# Antibody mutations at the C2 domain of human synaptotagmin-8

An arginine projecting from a strand of the synaptotagmin-8 C2 domain meets both chains of the starting antibody Fv: an isoleucine of the heavy chain (HC) rests against it, and a glutamate of the light chain (LC) pairs with its charge.

Target sequence: QVGELCFSLRYVPSSGRLTVVVLEARGLRPGLAEPYVKVQLMLNQRKWKKRKTATKKGTAAPYFNEAFTFLVPFSQVQNVDLVLAVWDRSLPLRTEPVGKVHLGARASGQPLQHWA

Starting design: VH: QVQLVQSGAEVKKPGASVKVSCKASGYTFRYYYIHWVRQAPGQGLEWMGRILAGDGDTKYAPRLQDRVTMTRDTSTSTVYMELSSLRSEDTAVYYCARNIVGIPGIDYWGQGTTVTVSS VL: DVVMTQSPLSLPVTLGQPASISCKSSQSLLNEYGANYLNWFQQRPGQSPRRLIYEGYLRSSGVPDRFSGSGSGTDFTLKISRVEAEDVGVYYCMQDYQTPYTFGQGTRLEIK

Folding the sequences together gives this model.
């Protein structure tokens, strides 16, 4: 257990708008220098669309409050997965994220999630 | 249930300041904007500004930015709006109202606070 | 500032008949993702405003389905399919596309 990531999801089927709000992270391991959250959509298990929050310096409890809107047609939404991952920009590239959450198409509106 | 409960009516003289409070309950305070909107007697609605409860970031209407200050206290889930250098034209009902970060649309309003400015 | 213009300003309606309120903005309220930043509020006599419609057409929870919103860009309409006595009040459109957020002048709906 590496911490908590608080976020919200909203999908409007008539327009295909998926809004992901990255609120905050809590209880991150000490020593993070420059945390940020990567929001990755997967379509049919392949990387599709990606957005990142701003980097917050010097905190294990970053408060982001950033919203990202993706256009996901209703015909595709059941094949879409969402991955939210906390990274530290100060760490070497190609490492594992600090923590992540992986959600399938059925998930929505979950403000708190523990990372595996 | 969501509630926004505002402080009571105020009577002020021109040149004074007024500070109105808005106490939130029934939801996660830090994830919402609180807006302030006023309504002069018999008139329409005027947006005054907003504050993000979580970090205190503010945006004010340009007409009022020199006179309005919004603050919040996360420990009491309360937002404050202070309007200085009051004029008779500031006589109005002042409302707080909320919306969640990332999804536009004010969804709940407080009961209103009447501020009367008279000499 | 985005100017919001409502018409009519006064709307006497017979009970059970439809009502229609227009709201026009001085610039488009449609964002790049197809959302219109247009809201409709109802203010009954002596009460705070309450939201009826957001994003131009989405009905708030608890709002009867006789209320509907339509339009896009600069032209928006609120319709009440069958006016009831409880619908008396003032209706405002509001844009939250850009600050300062602005309201229409209001439309007073009354039973004739």
């Amino acid at each position: 257990q590496v911490g908590e990531l608080c976020f919200s999801l909203r999908y409007v089927p008539s327009s295909g708008r998926l809004t992901v709000v990255v609120l905050e992270a809590r209880g991150l391991r000490p020593g993070l220098a420059e945390p940020y959250v990567k929001v990755q959509l997967m379509l049919n298990q392949r990387k599709w669309k990606k957005r990142k929050t701003a980097t917050k310096k010097g905190t294990a409890a970053p408060y982001f409050n950033e919203a990202f809107t993706f256009l996901v047609p209703f015909s595709q939404v059941q094949n879409v997965d969402l991955v939210l991952a906390v990274w530290d920009r100060s760490l070497p590239l190609r490492t594992e994220p600090v923590g992540k959450v992986h959600l399938g198409a059925r998930a929505s509106g979950q403000p708190l999630q523990h990372w595996a | 249930q969501v509630q926004l409960v505002q402080s009571g009516a105020e009577v002020k003289k021109p040149g004074a300041s007024v500070k109105v409070s808005c106490k939130a309950s029934g939801y996660t305070f830090r994830y919402y904007y609180i807006h302030w909107v006023r309504q002069a007697p018999g008139q329409g609605l005027e947006w005054m500004g907003r504050i993000l409860a979580g970090d205190g970031d503010t945006k004010y209407a340009p007409r009022l930015q020199d006179r309005v200050t919004m603050t919040r206290d996360t420990s009491t889930s309360t937002v404050y709006m202070e309007l200085s250098s009051l004029r008779s034209e500031d006589t109005a009902v002042y409302y707080c109202a909320r919306n969640i970060v990332g999804i536009p649309g004010i969804d709940y309003w407080g009961q209103g606070t009447t501020v009367t400015v008279s000499s | 500032d985005v100017v919001m213009t409502q018409s009519p300003l006064s709307l006497p309606v017979t009970l059970g008949q439809p009502a229609s309120i227009s709201c026009k903005s001085s610039q488009s309220l449609l964002n790049e993702y197809g959302a219109n930043y247009l809201n409709w509020f109802q203010q009954r006599p002596g009460q705070s405003p309450r939201r009826l419609i957001y994003e131009g057409y989405l009905r708030s929870s608890g709002v009867p389905d006789r209320f509907s919103g339509s339009g896009s860009g600069t032209d928006f309409t609120l319709k009440i399919s069958r006016v009831e006595a409880e619908d008396v009040g003032v209706y405002y459109c509001m844009q939250d596309y850009q600050t300062p957020y602005t309201f229409g002048q209001g439309t007073r709906l009354e039973i004739k």

All structures and binding effects described here come from computation rather than measurement. Numbering is sequential along each chain; antibody residues are marked HC or LC, and unmarked residues belong to the target.

## Step 1: HC I103R and LC G56A

HC Ile103, in CDR-H3, lies against that arginine, Arg10, while LC Gly56 has no stable contact. Computed binding goes down sharply, and no reliable bound arrangement emerges. Repulsion between the two arginines is a plausible cause, though the alanine may contribute.

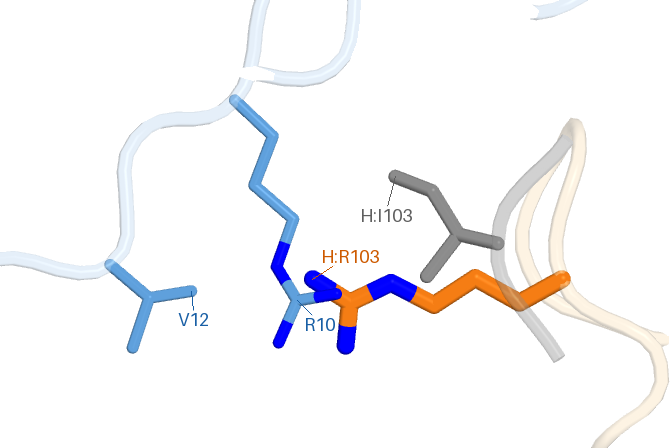
HC I103R is overlaid on the earlier pose near Arg10 and Val12, with the old side chain gray, the new one orange and target residues blue. Throughout, dashed lines are the polar contacts of just the one model drawn; the text goes by what most predictions agree on, which may be fewer bonds.

## Step 2: HC R30K and HC I103V

HC Arg30 sits near Arg26, forms a salt bridge with Glu24 and makes a backbone hydrogen bond to Tyr63; HC Ile103 contacts Arg10. The variant is expected to be a much weaker binder than the start. Its placement is uncertain. Both mutations keep the chemical class but shorten the side chain, so reach may matter at one or both positions.

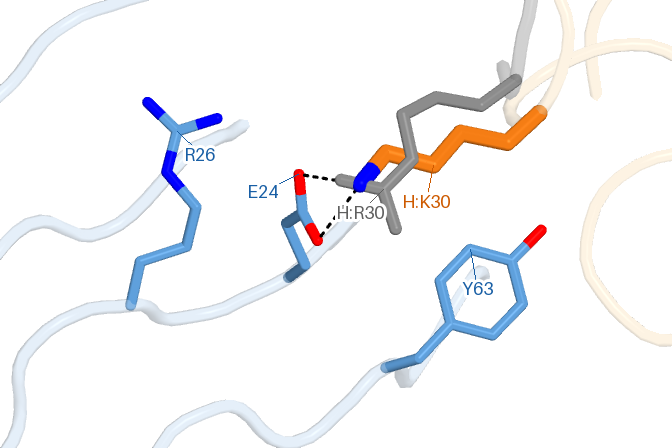
HC R30K is shown with Glu24, Arg26 and Tyr63.

## Step 3: HC D55G and LC Y54R

HC Asp55 rests against Tyr63, and the framework residue LC Tyr54 grazes Arg10. The pair is predicted to be very damaging and leaves the complex poorly defined. Glycine may give up the Tyr63 contact, while arginine may be repelled by Arg10.

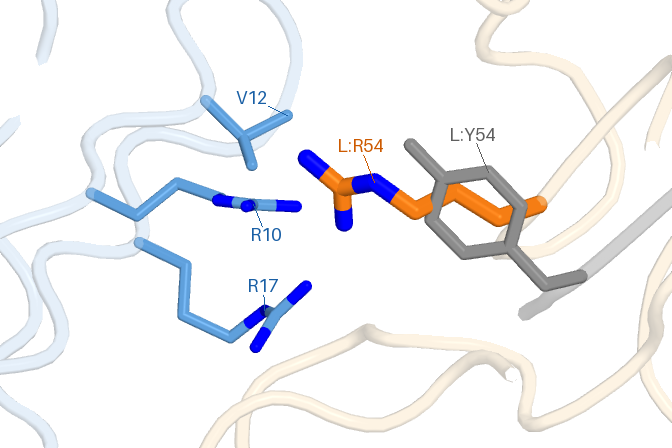
LC Y54R is shown with Arg10, Val12 and Arg17.

## Step 4: HC V101T and LC L58A

HC Val101 contacts Asn65, and LC Leu58 only brushes Arg10. Computed binding falls steeply, so the start remains the best design so far. There is no dependable structure to inspect, but both mutations remove nonpolar surface that may help seat the antibody.

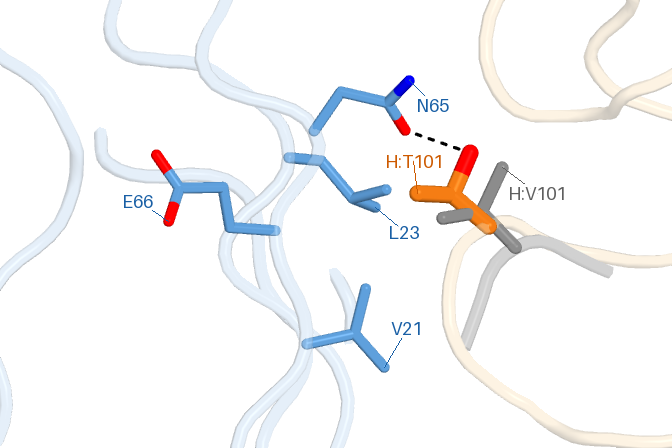
HC V101T is shown with Val21, Leu23, Asn65 and Glu66.

## Step 5: HC D57N and HC I106L

Neither HC Asp57 in CDR-H2 nor HC Ile106 in CDR-H3 touches the target consistently. This variant is expected to be a stronger binder and becomes the best design so far. The new residues also lack stable contacts, leaving the gain unexplained; an indirect effect of charge or loop shape is possible.

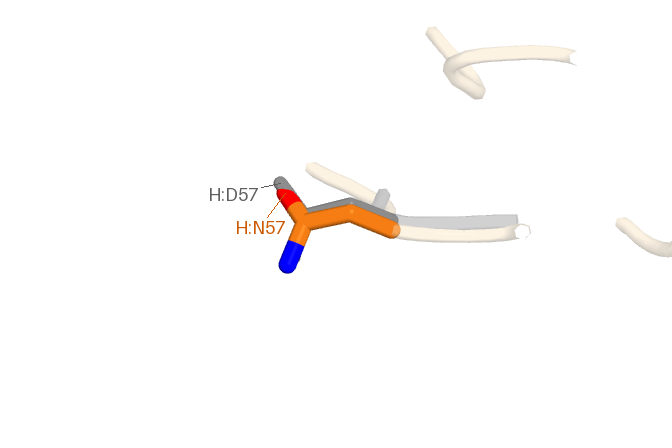
HC D57N is shown with no target residue close enough to draw.

## Step 6: HC I100F and LC N31D

HC Ile100 and LC Asn31 both lack a regular partner on the target. Computed binding is essentially unchanged, and the pair is not kept. HC Phe100 now covers Ser8, Val21 and Leu23, a largely nonpolar strand surface suited to an aromatic ring. Losses elsewhere may offset this: HC Asp55 leaves Tyr63, and LC Gly34 loses its backbone hydrogen bond to Arg17.

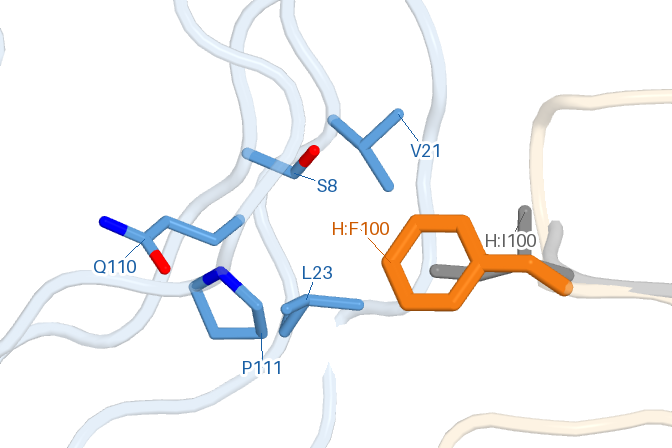
HC I100F is shown with Ser8, Val21, Leu23, Gln110 and Pro111.

## Step 7: HC N99K and HC I100F

The same phenylalanine mutation now accompanies one at HC Asn99, which, like HC Ile100, has no stable contact. The combination is predicted to be highly advantageous and becomes the best design so far.

HC Phe100 again covers Ser8, Val21 and Leu23, this time without the losses of step 6, and LC Tyr33 gains a hydrogen bond to Arg51. HC Lys99 makes no lasting contact. Burying the nonpolar patch probably helps, but the two phenylalanine variants fare differently, so the credit belongs to the pair.

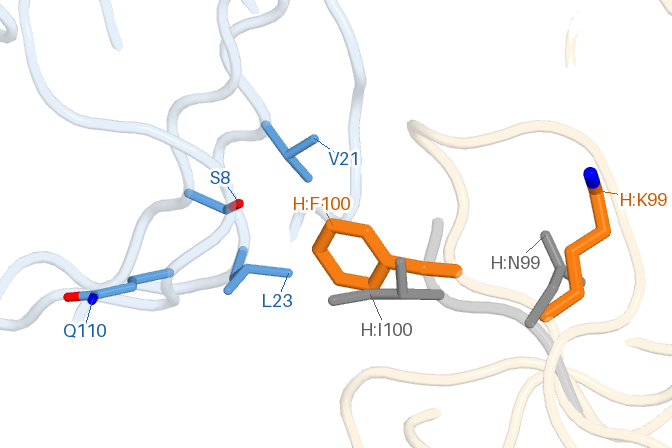
HC I100F and HC N99K are shown with Ser8, Val21, Leu23 and Gln110.

## Step 8: LC G34A and LC Y57V

LC Gly34 makes a backbone hydrogen bond to Arg17, while LC Tyr57 lies against Ser14 and hydrogen-bonds to it. The mutations are predicted to be tolerated, with no clear gain, and are not carried forward. LC Ala34 keeps the backbone bond, whereas LC Val57 loses contact, suggesting that the Ser14 interaction contributes little.

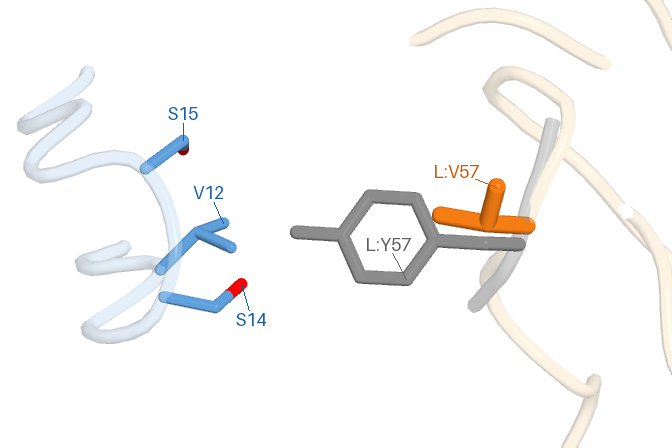
LC Y57V is shown with Val12, Ser14 and Ser15.

## Step 9: LC Y33T and LC G34W

LC Tyr33 hydrogen-bonds to Arg51 and rests on Thr69 and Leu71, next to the bond from LC Gly34 to Arg17. Computed binding stays about level, and the step 7 design stands. Both hydrogen bonds disappear, but LC Thr33 still touches Thr69 and LC Trp34 takes over Leu71. The new ring may compensate for the one removed beside it.

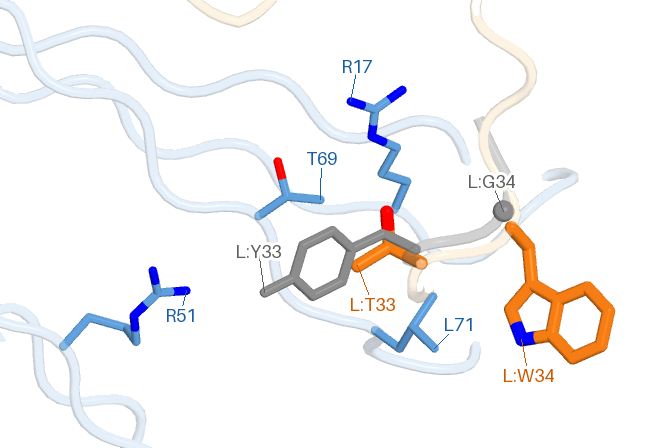
LC Y33T and LC G34W are shown with Arg17, Arg51, Thr69 and Leu71.

## Step 10: HC Y31Q and LC L58Y

HC Tyr31 lies across Leu23 and Glu24 and hydrogen-bonds to the latter; LC Leu58 contacts Val12 in the best design so far. A much weaker binder is expected, with no trustworthy placement. Glutamine can form hydrogen bonds but lacks a ring to lay over Leu23, and the bulkier LC Tyr58 might crowd Val12.

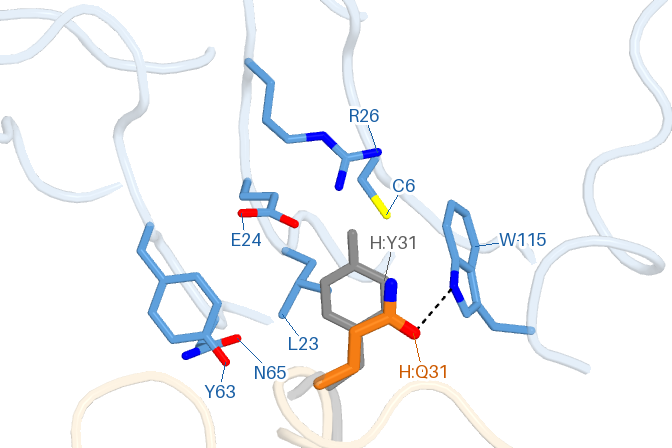
HC Y31Q is shown with target residues including Leu23, Glu24 and Tyr63.

## Step 11: HC Y31V and HC L52W

These mutations replace HC Tyr31, the partner of Leu23 and Glu24, and HC Leu52, which contacts Tyr63 and Asn65. Together they are predicted to be severely damaging, and the binding mode is unresolved. Valine cannot supply the tyrosine's hydrogen bond, which may matter, but tryptophan could also be too large for its site.

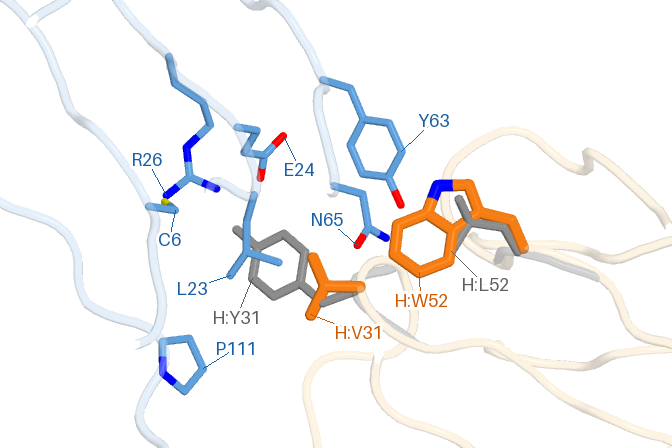
HC Y31V and HC L52W are overlaid on the earlier pose near Leu23, Glu24, Tyr63 and Asn65.

## Step 12: HC Y31D and LC G34S

HC Tyr31, at Leu23 and Glu24, changes along with LC Gly34, the backbone partner of Arg17. Computed binding drops far below that of the best design so far, without a credible pose. Aspartate near the acidic Glu24 is the likelier cause, since variants with alanine or tryptophan at LC position 34 hold their ground.

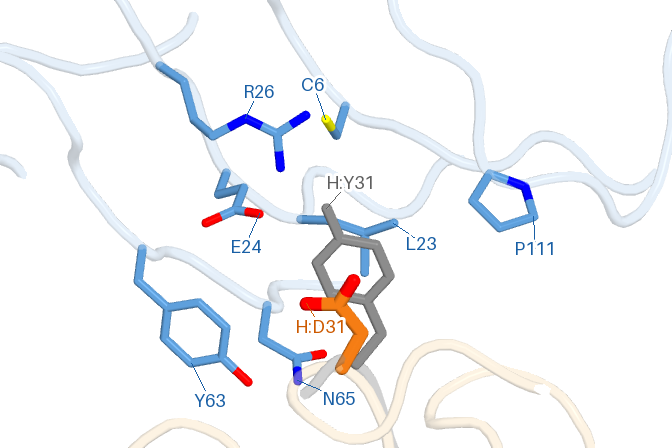
HC Y31D is overlaid on the earlier pose near Leu23, Glu24 and Arg26.

## Step 13: HC D55L and LC E55M

HC Asp55 contacts Tyr63, and LC Glu55 forms salt bridges with Arg10 and Arg17. The result is expected to be a far weaker binder and cannot be placed reliably. Uncharged methionine cannot pair with the arginines, a likely explanation, although the leucine's effect is not separated.

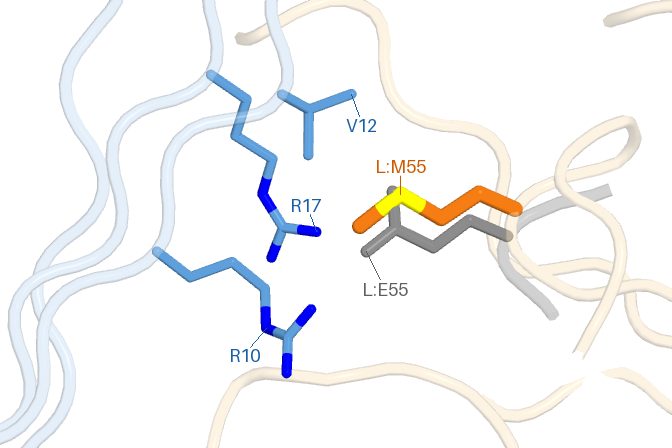
LC E55M is shown with Arg10, Val12 and Arg17.

## Step 14: HC L52E and HC D55N

HC Leu52 sits against Tyr63 and Asn65, with HC Asp55 also on Tyr63. This pair is predicted to be neutral and is not retained. HC Glu52 hydrogen-bonds to both target residues and HC Asn55 keeps the Tyr63 contact, while LC Tyr33 loses its bond to Arg51. Hydrogen bonding appears able to replace nonpolar contact on this polar patch.

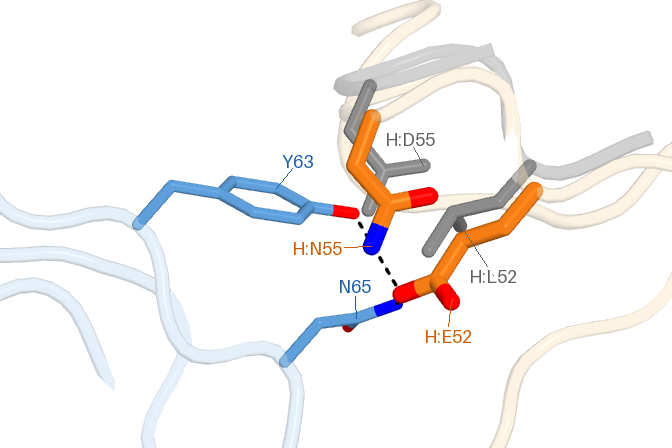
HC L52E and HC D55N are shown with Tyr63 and Asn65.

## Step 15: HC G54N and LC Y54E

HC Gly54 has only glancing contact with Tyr63, as does LC Tyr54 with Arg10. Computed binding goes down greatly. LC Glu54 gains a salt bridge to Arg10 and HC Asn54 settles against Tyr63, but HC Leu52 loses Tyr63 and Asn65, and HC Asp55 loses Tyr63. Replacing the glycine may displace CDR-H2 at a cost that the salt bridge does not repay.

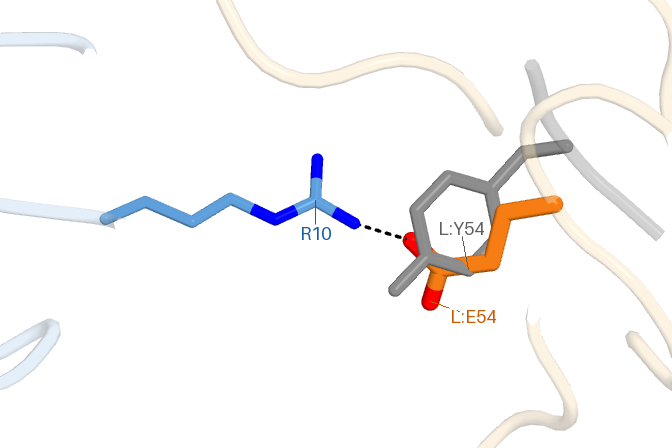
LC Y54E is shown with Arg10.

## The design with HC D57N, N99K, I100F and I106L

The step 7 design is the best overall. It is expected to be a much stronger binder than the start, and its interface is predicted with moderate confidence.

Final design: VH: QVQLVQSGAEVKKPGASVKVSCKASGYTFRYYYIHWVRQAPGQGLEWMGRILAGDGNTKYAPRLQDRVTMTRDTSTSTVYMELSSLRSEDTAVYYCARKFVGIPGLDYWGQGTTVTVSS VL: DVVMTQSPLSLPVTLGQPASISCKSSQSLLNEYGANYLNWFQQRPGQSPRRLIYEGYLRSSGVPDRFSGSGSGTDFTLKISRVEAEDVGVYYCMQDYQTPYTFGQGTRLEIK

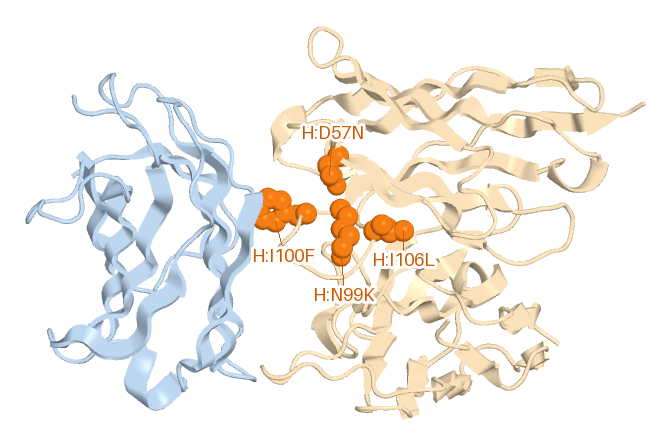
The whole final complex is shown with the target pale blue, the antibody pale orange and side chains that differ from the start as orange spheres.

## What the target wants from a binder

Because the mutations come in pairs, preferences at single positions are inferences. The predictions favor tyrosine at HC 31 against Leu23 and Glu24, arginine at HC 30 to pair with Glu24, and glutamate at LC 55 to pair with Arg10 and Arg17. Over the strands they favor nonpolar side chains: HC Phe100, accompanied by HC Lys99, on Ser8, Val21 and Leu23; HC Val101 on Val21 and Ala67; HC Ile103 on Arg10; and LC Leu58 on Val12.

There is more latitude at LC 33, 34 and 57, and the Tyr63 and Asn65 patch accepts either nonpolar contact or hydrogen bonds from HC 52. The predictions disfavor variants that put positive charge near Arg10, neutralize LC Glu55, replace HC Tyr31, trim the nonpolar CDR-H3 contacts or pull HC 52 and 55 away from Tyr63.